The target is a DNA binding protein from Caudoviricetes: MTMQHSTAEKRKRAERLVENLPDMLTASEVMEFFRVSRTTVGEWLKNGSLPGSMKIGRDWRIPKTDIIDLAIKMYGNTEETGEED

The starting antibody Fv, numbered sequentially along each chain, is: VH: QVQLKESGPGLVAPSQSLSITCTVSGFSLTSYDVNWVRQPPGKGLEWLGMIEYNGNTDYNSALKSRLSISKDNSKSQVFLKMNSLHTDDTARYYCAREFDYVMDYWGQGTTLTVSS VL: DIQMTQSPASLSASVGETVTITCRASGNDPKGMAWYQQKQGKSPQLLVYYAKFLEDGVPSRFSGSGSGTQYSLKINSLQPEDFGSYYCQHSSNGLSTFGGGTKLEIK

The two are predicted to dock like this:
Amino acid sequence: MTMQHSTAEKRKRAERLVENLPDMLTASEVMEFFRVSRTTVGEWLKNGSLPGSMKIGRDWRIPKTDIIDLAIKMYGNTEETGEED
Amino acid sequence: QVQLKESGPGLVAPSQSLSITCTVSGFSLTSYDVNWVRQPPGKGLEWLGMIEYNGNTDYNSALKSRLSISKDNSKSQVFLKMNSLHTDDTARYYCAREFDYVMDYWGQGTTLTVSS
Amino acid sequence: DIQMTQSPASLSASVGETVTITCRASGNDPKGMAWYQQKQGKSPQLLVYYAKFLEDGVPSRFSGSGSGTQYSLKINSLQPEDFGSYYCQHSSNGLSTFGGGTKLEIK
Repeated sequence: MTMQHSTAEKRKRAERLVENLPDMLTASEVMEFFRVSRTTVGEWLKNGSLPGSMKIGRDWRIPKTDIIDLAIKMYGNTEETGEED
Repeated sequence: QVQLKESGPGLVAPSQSLSITCTVSGFSLTSYDVNWVRQPPGKGLEWLGMIEYNGNTDYNSALKSRLSISKDNSKSQVFLKMNSLHTDDTARYYCAREFDYVMDYWGQGTTLTVSS
Repeated sequence: DIQMTQSPASLSASVGETVTITCRASGNDPKGMAWYQQKQGKSPQLLVYYAKFLEDGVPSRFSGSGSGTQYSLKINSLQPEDFGSYYCQHSSNGLSTFGGGTKLEIK
């Protein structure tokens, strides 16, 4: 039986990481937080990884809840990779 | 892959109108804004205006009375129209895709010469 | 409207030198501040976005900095391929403005 972290535990960790972020982020704030390029954030906006995001005029507005959800997915992938050792 | 390509008349007489088409591929005009920029020979870049994903337009205030930008999303085309041409409008004209206030992909540009 | 003052307009330097190009905005904090390189006969190419982030594929010898009304592009240890023209760009709602450009020439 493979041990898995609960979604609630992953969410608490993700929420602690983002606690100082605003409720709505700009694209540059997402880049800074995840330390990724604008091309990566552009792909996330295109492929639905940030589903609550919206474009208002020229501005992107990305809800903090999308950042939390994405971070939870990243924890899940990390846990699965390291679990078999 | 993202590409933009400008196409225009090359040579136009003063007082006539310019029409340039920017044909895009690799992205949707319903998701990205497009800017127009020109560069007179031997000189710097001048922003002309833009059209947003939703069709809203903004123009360089000095040129606003002579400019019109429009698009056809289904044809992946953006159009620049400029009226009442002067010889000072001689330049290379570029379209560029915008991501969040930054022009990340540029066309090769097309040269317009305004001469009698 | 925002005016951008880019300096110097022309700069001569040798391979291996470090150079700095500056832009001063007449207004505060843009929504986007970018730097573009234009090699002779070519389209502009994005180097730096949001004042400090390098575009993918841009060598780490380039760096951008600044905030408010003053911004800089620094090129450490110049290489032969770095010679050309450089433009800053201030972007805000409904407006975009380029600096006058800097022509960087080999000494």

All structures and effects on binding described here come from computational prediction, not measurement.

## Round 1: Proline and glycine

Heavy-chain Y101P/light-chain N93G is predicted to render the binder far less potent at binding. Heavy-chain Y101 originally rests against target R58 and D59 and hydrogen-bonds to D59, while light-chain N93 only grazes them. Proline cannot make that side-chain bond, but the variant has no reliable bound model to establish a cause.

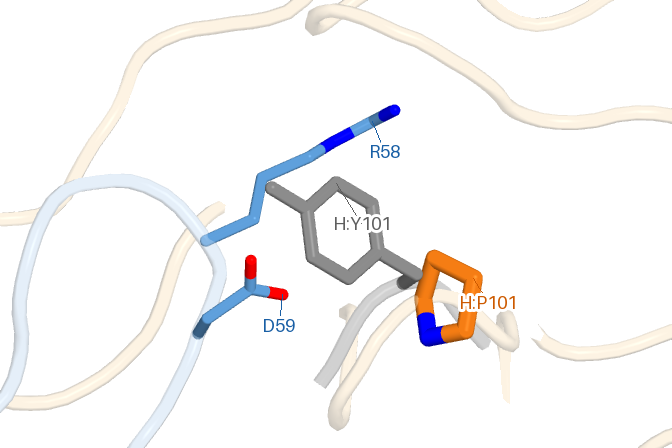
Heavy-chain Y101P is shown by target R58 and D59, with the old side chain gray, the new one orange and target residues blue. Throughout, dashed lines are the polar contacts of just the one model drawn; the text goes by what most predictions agree on, which may be fewer bonds.

## Round 2: Tryptophan and aspartate

What heavy-chain D33W/Y105D does to predicted binding is weaken it. Tryptophan cannot replace the salt bridge from D33 to target K55, and Y105 has no lasting contact to lose. The missing bridge is a plausible cause, though the changes are paired and the variant cannot be placed with confidence.

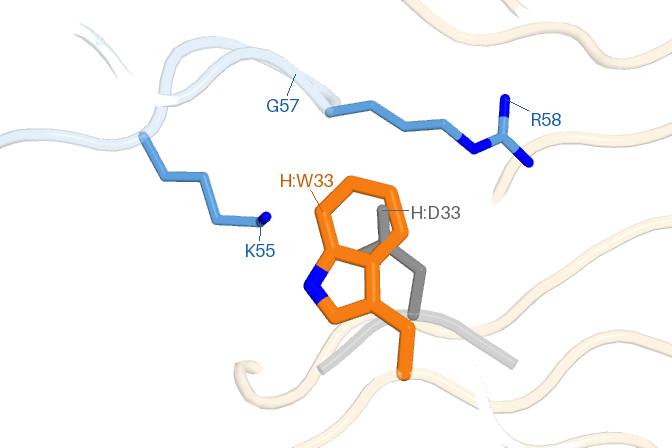
Heavy-chain D33W is shown by target K55, G57 and R58.

## Round 3: Two glutamates

If heavy-chain Y101E/light-chain S91E were made, binding would be expected to suffer. Light-chain E91 gains a salt bridge to target R58, but heavy-chain E101 replaces the hydrogen bond to target D59 with a close approach of negative charges. Repulsion may outweigh the gain.

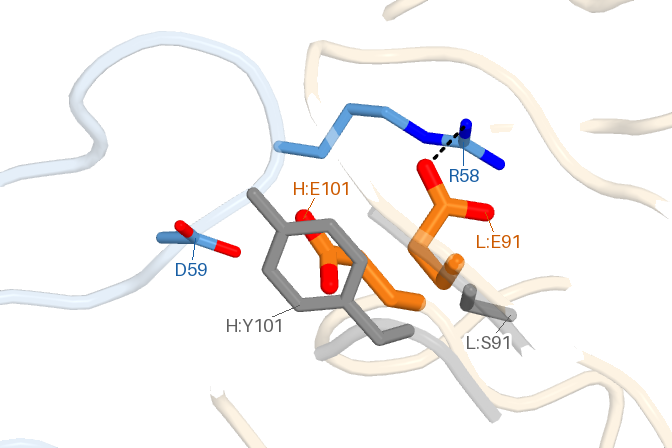
Heavy-chain Y101E/light-chain S91E is shown by target R58 and D59.

## Round 4: Light-chain position 53

Light-chain F53R is predicted to be affinity-enhancing, and it enters the baseline. Phenylalanine merely leans on target E32, whereas arginine forms a salt bridge with it and lies against target M31. Although light-chain K52 loses its own bridge to E32, a long cationic side chain seems to suit this mixed acidic and nonpolar patch.

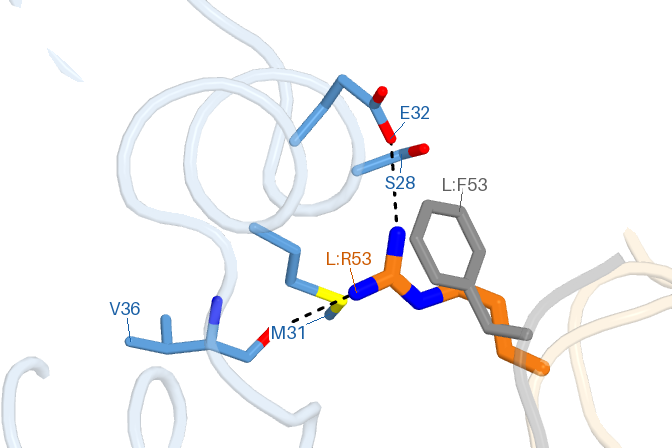
Light-chain F53R is shown by target S28, M31, E32 and V36.

## Round 5: Heavy-chain position 52

Heavy-chain E52Y renders the binder more potent in modelled binding and is carried forward. The baseline glutamate touches only target R58, while tyrosine covers G57 too, perhaps because glycine lets a flat ring approach the backbone. Light-chain L95 and S96 also gain hydrogen bonds to target R58.

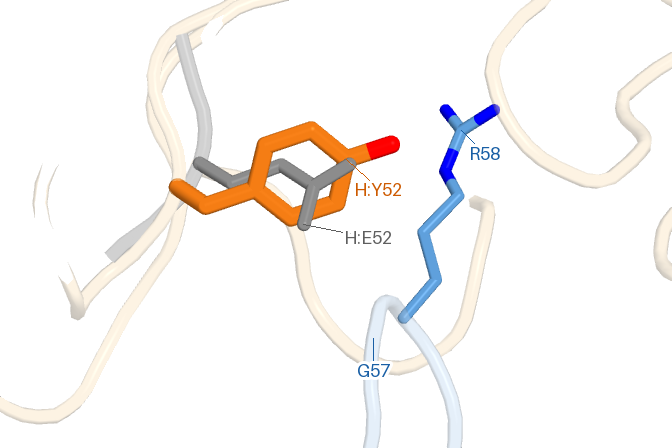
Heavy-chain E52Y is shown by target G57 and R58.

## Round 6: Heavy-chain position 54

Heavy-chain N54D leaves predicted binding about as it is and is not kept. Neither residue makes sustained contact with the target, so the added charge appears to lack a partner.

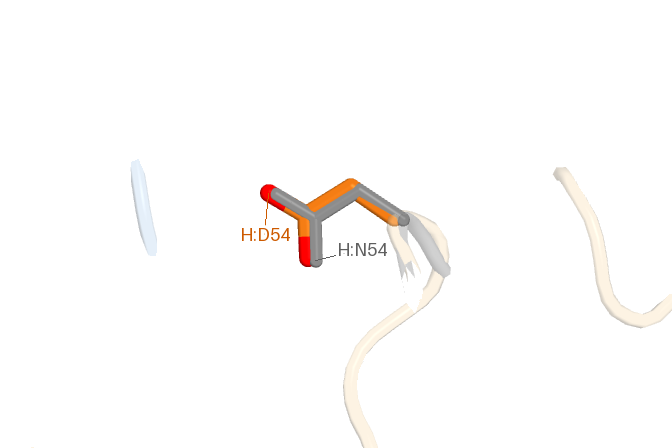
Heavy-chain N54D is shown with no target residue near enough to draw.

## Round 7: Lysine and isoleucine

If heavy-chain F99K/D100I were made, predicted binding would be severely compromised. In the baseline, F99 nestles among target M31, R38, G42 and L45, and D100 meets target A27. Lysine would bring positive charge into a largely nonpolar site beside an arginine. That mismatch is only an inference, since both residues change and no dependable pose emerges.

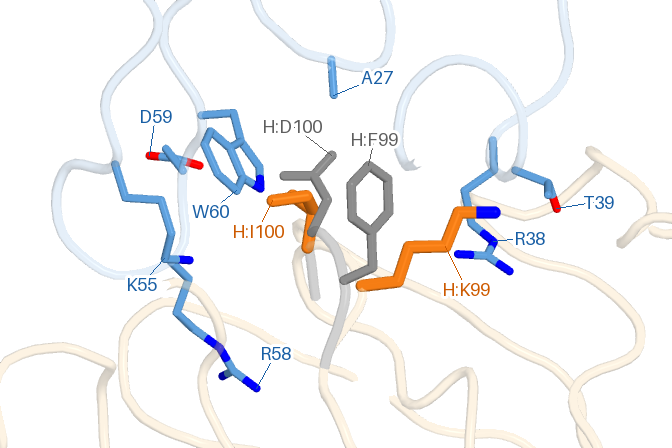
Heavy-chain F99K/D100I is laid onto the baseline pose, near target A27, R38, D59 and W60.

## Round 8: Glutamate and glutamine

Heavy-chain D33E/Y101Q is computed to be strongly affinity-reducing. Yet E33 keeps the salt bridge to target K55, and Q101 still touches target R58 and hydrogen-bonds to D59. Light-chain S92 and L95 lose their backbone hydrogen bonds to target R58, hinting at a disturbed fit, but the contacts do not fully explain so large a drop.

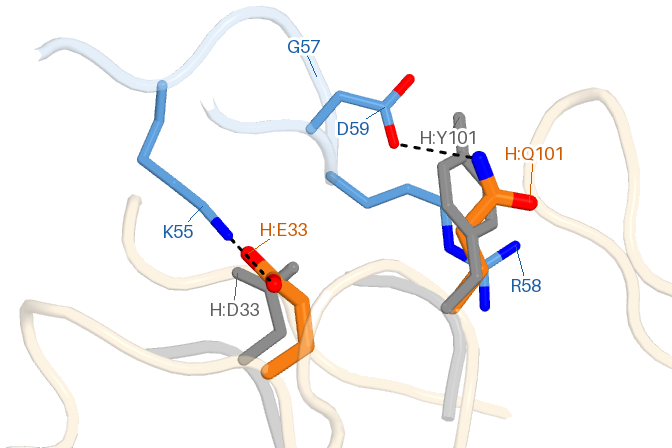
Heavy-chain D33E/Y101Q is shown by target K55, G57, R58 and D59.

## Round 9: Leucine and valine

Heavy-chain E98L/Y101V is predicted to render the binder much less potent at binding. L98 touches target R58 without the former salt bridge, while V101 only brushes it and no longer reaches target D59. Nonpolar side chains probably serve this charged loop poorly.

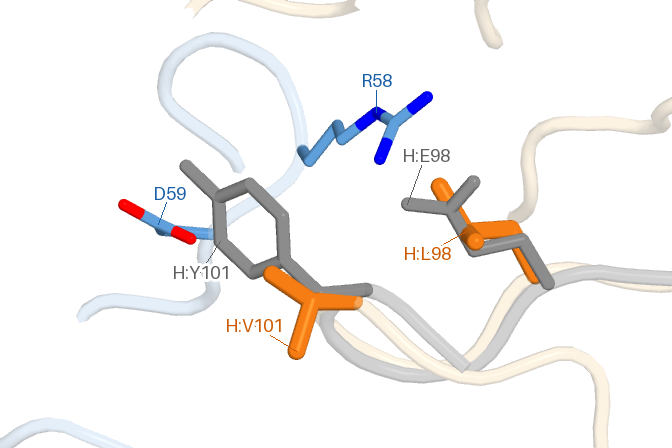
Heavy-chain E98L/Y101V is shown by target R58 and D59.

## Round 10: Asparagine and threonine

What light-chain Y50N/S92T does to computed binding is strengthen it, and both changes join the baseline. Where Y50 lies against target S28 and M31, the smaller N50 hydrogen-bonds to S28. T92 preserves the backbone hydrogen bond to target R58.

Elsewhere, heavy-chain F99 reaches target W60, light-chain L46 meets target R38, and light-chain R53 regains a bridge to target E32 that had lapsed. The binder may seat more closely, though neither change can be credited alone.

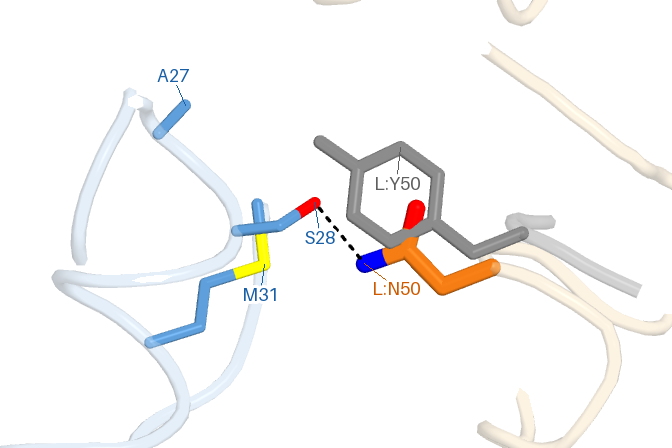
Light-chain Y50N is shown by target A27, S28 and M31.

## Round 11: Asparagine and glutamate

If light-chain D56N/G94E were made, predicted binding would be essentially untouched, and the baseline stands. Before and after, position 56 only skims target S37 and T39, and position 94 skims target R58. Light-chain N93 loses its hydrogen bonds to target R58 and D59 at no evident net cost.

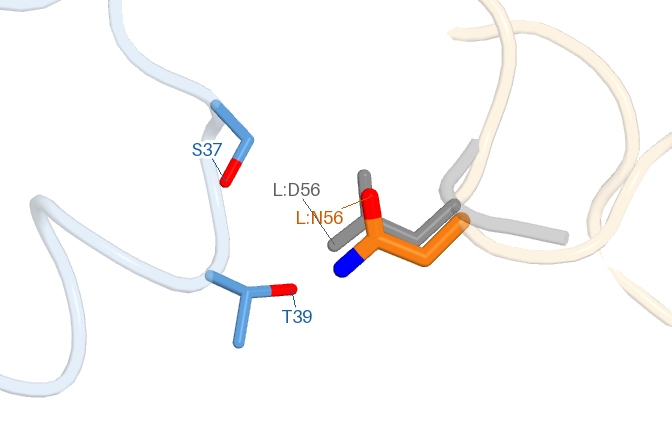
Light-chain D56N is shown by target S37 and T39.

## Round 12: Heavy-chain position 101

Heavy-chain Y101V alone is predicted to be affinity-reducing. Valine still meets target R58 but gives up both packing and hydrogen bonding with target D59, and several neighboring contacts lapse. This isolated change suggests that tyrosine's reach and polar tip help it span the two loop residues.

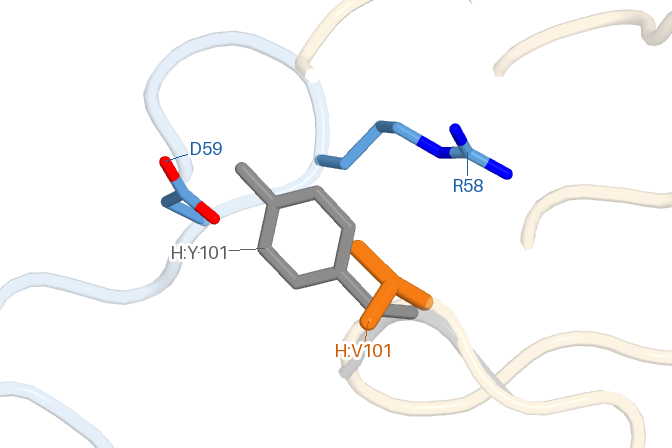
Heavy-chain Y101V is shown by target R58 and D59.

## Round 13: Light-chain position 49

Light-chain Y49W, in the framework, renders the binder less potent in modelled binding. Tryptophan keeps contact with target R38 and adds M31, but loses tyrosine's hydrogen bond to the R38 backbone. Light-chain L46, N50 and R53 also lose contacts, suggesting that the larger ring unsettles its neighbors.

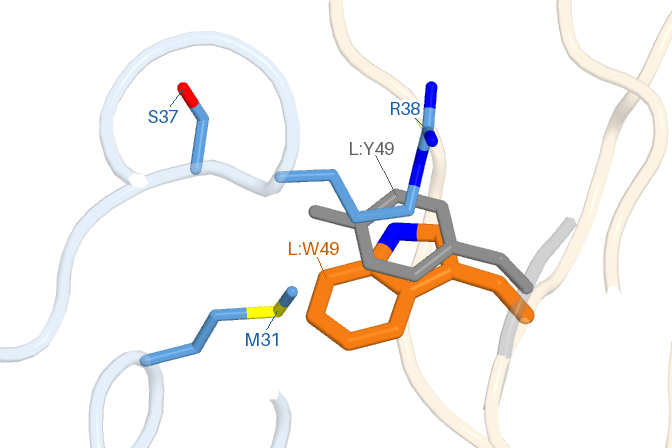
Light-chain Y49W is shown by target M31, S37 and R38.

## Round 14: Light-chain position 91

Light-chain S91A leaves computed binding much as it is and is not retained. Serine and alanine both make only glancing contact with target R58, so the hydroxyl seems dispensable.

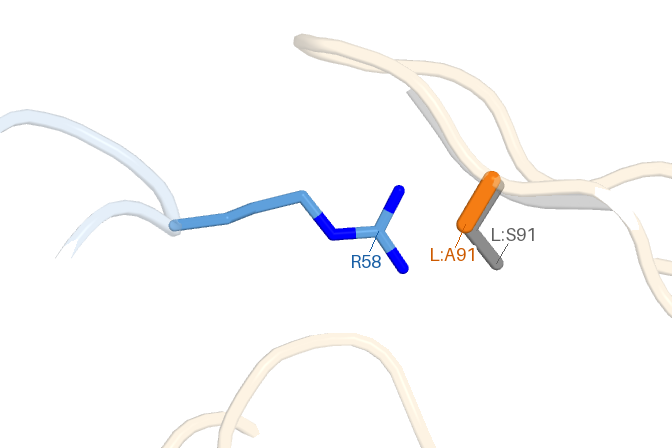
Light-chain S91A is shown by target R58.

## Round 15: Light-chain position 93

If light-chain N93S were made, binding would be expected to stay about level, so the baseline holds. Asparagine hydrogen-bonds to target D59 and the R58 backbone, whereas serine scarcely reaches R58. As in round 11, these bonds appear to contribute little.

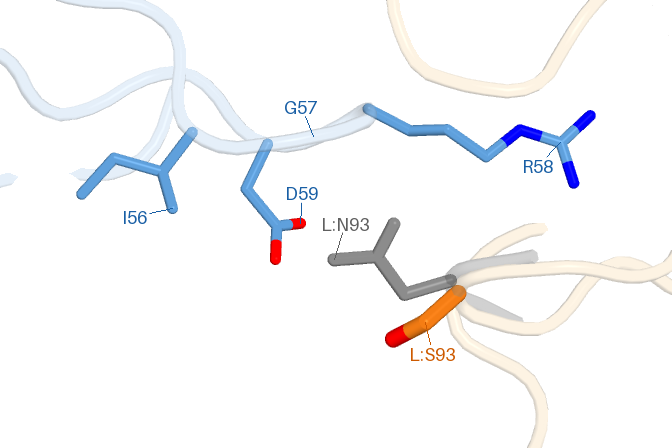
Light-chain N93S is shown by target I56, G57, R58 and D59.

## Round 16: Heavy-chain position 100

Heavy-chain D100Y is predicted to be sharply affinity-reducing. Tyrosine extends the contact from target A27 to S28, but the binder shifts. Heavy-chain Y52 leaves target R58, light-chain L46 leaves target R38, and light-chain R53 loses its bridge to target E32. The ring is probably too bulky for the baseline arrangement.

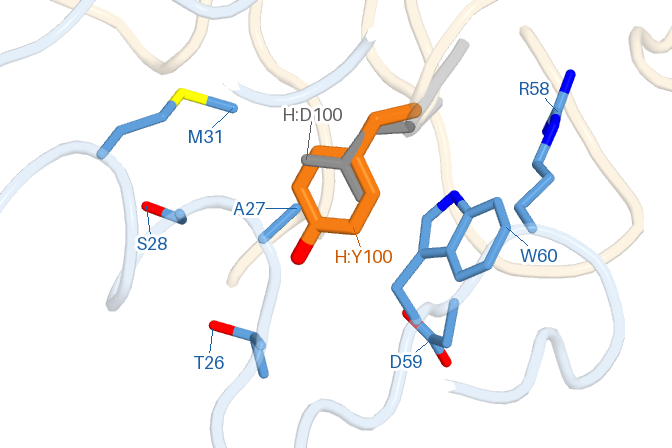
Heavy-chain D100Y is shown among target residues including A27, S28, D59 and W60.

## Round 17: Isoleucine and arginine

Heavy-chain F99I/light-chain G94R is predicted to render the binder far less potent at binding. Heavy-chain F99 fits against target R38, V41, G42, L45 and W60, a surface that isoleucine may cover poorly. Arginine at light-chain 94 could also repel target R58, which glycine only grazes. Without a trustworthy pose, the cause remains open.

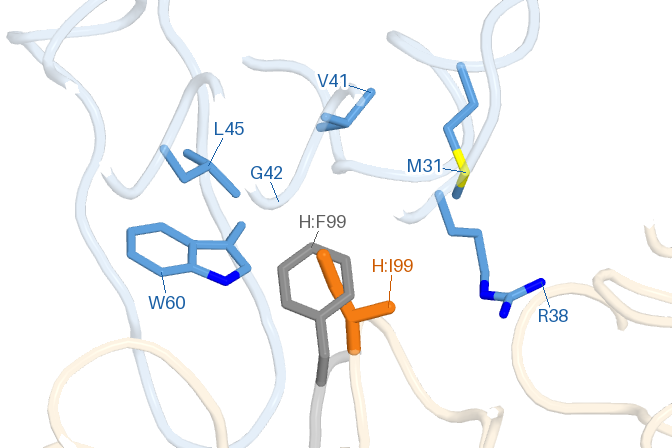
Heavy-chain F99I is shown by target M31, R38, V41, G42, L45 and W60.

## The resulting design

The best design carries heavy-chain E52Y and light-chain Y50N/F53R/S92T. Its predicted binding is far better than that of the start, and its interface is modelled with moderate confidence.

Its sequence is: VH: QVQLKESGPGLVAPSQSLSITCTVSGFSLTSYDVNWVRQPPGKGLEWLGMIYYNGNTDYNSALKSRLSISKDNSKSQVFLKMNSLHTDDTARYYCAREFDYVMDYWGQGTTLTVSS VL: DIQMTQSPASLSASVGETVTITCRASGNDPKGMAWYQQKQGKSPQLLVYNAKRLEDGVPSRFSGSGSGTQYSLKINSLQPEDFGSYYCQHSTNGLSTFGGGTKLEIK

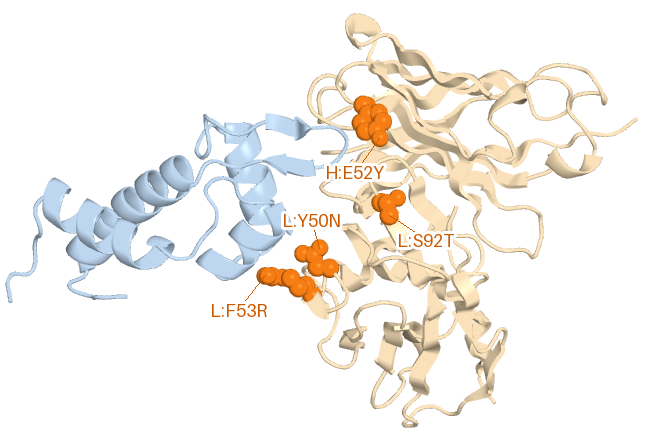
The final complex shows the target in pale blue, the binder in pale orange and the changed side chains as orange spheres.

## What the target asks of a binder

At target residues K55 to D59, the predictions favor complementary charge framed by aromatic rings. Acidic heavy-chain D33 and E98 pair with target K55 and R58, respectively. Heavy-chain tyrosines 52 and 101 lie against R58, and the latter also hydrogen-bonds to target D59.

On the target's helices, they favor phenylalanine at heavy-chain 99 and tyrosine at light-chain 49, with acidic heavy-chain D104 and light-chain E55 meeting target R38. Light-chain R53 complements target E32, and the small polar light-chain N50, tested only alongside T92, bonds to target S28.

The predictions disfavor extra bulk at heavy-chain 100 or light-chain 49, and every variant that replaces heavy-chain Y101. They also caution against altering heavy-chain D33, E98 or F99, though that evidence comes from paired changes. Heavy-chain 54 and light-chain 56 and 91 appear to tolerate conservative changes without gaining from them.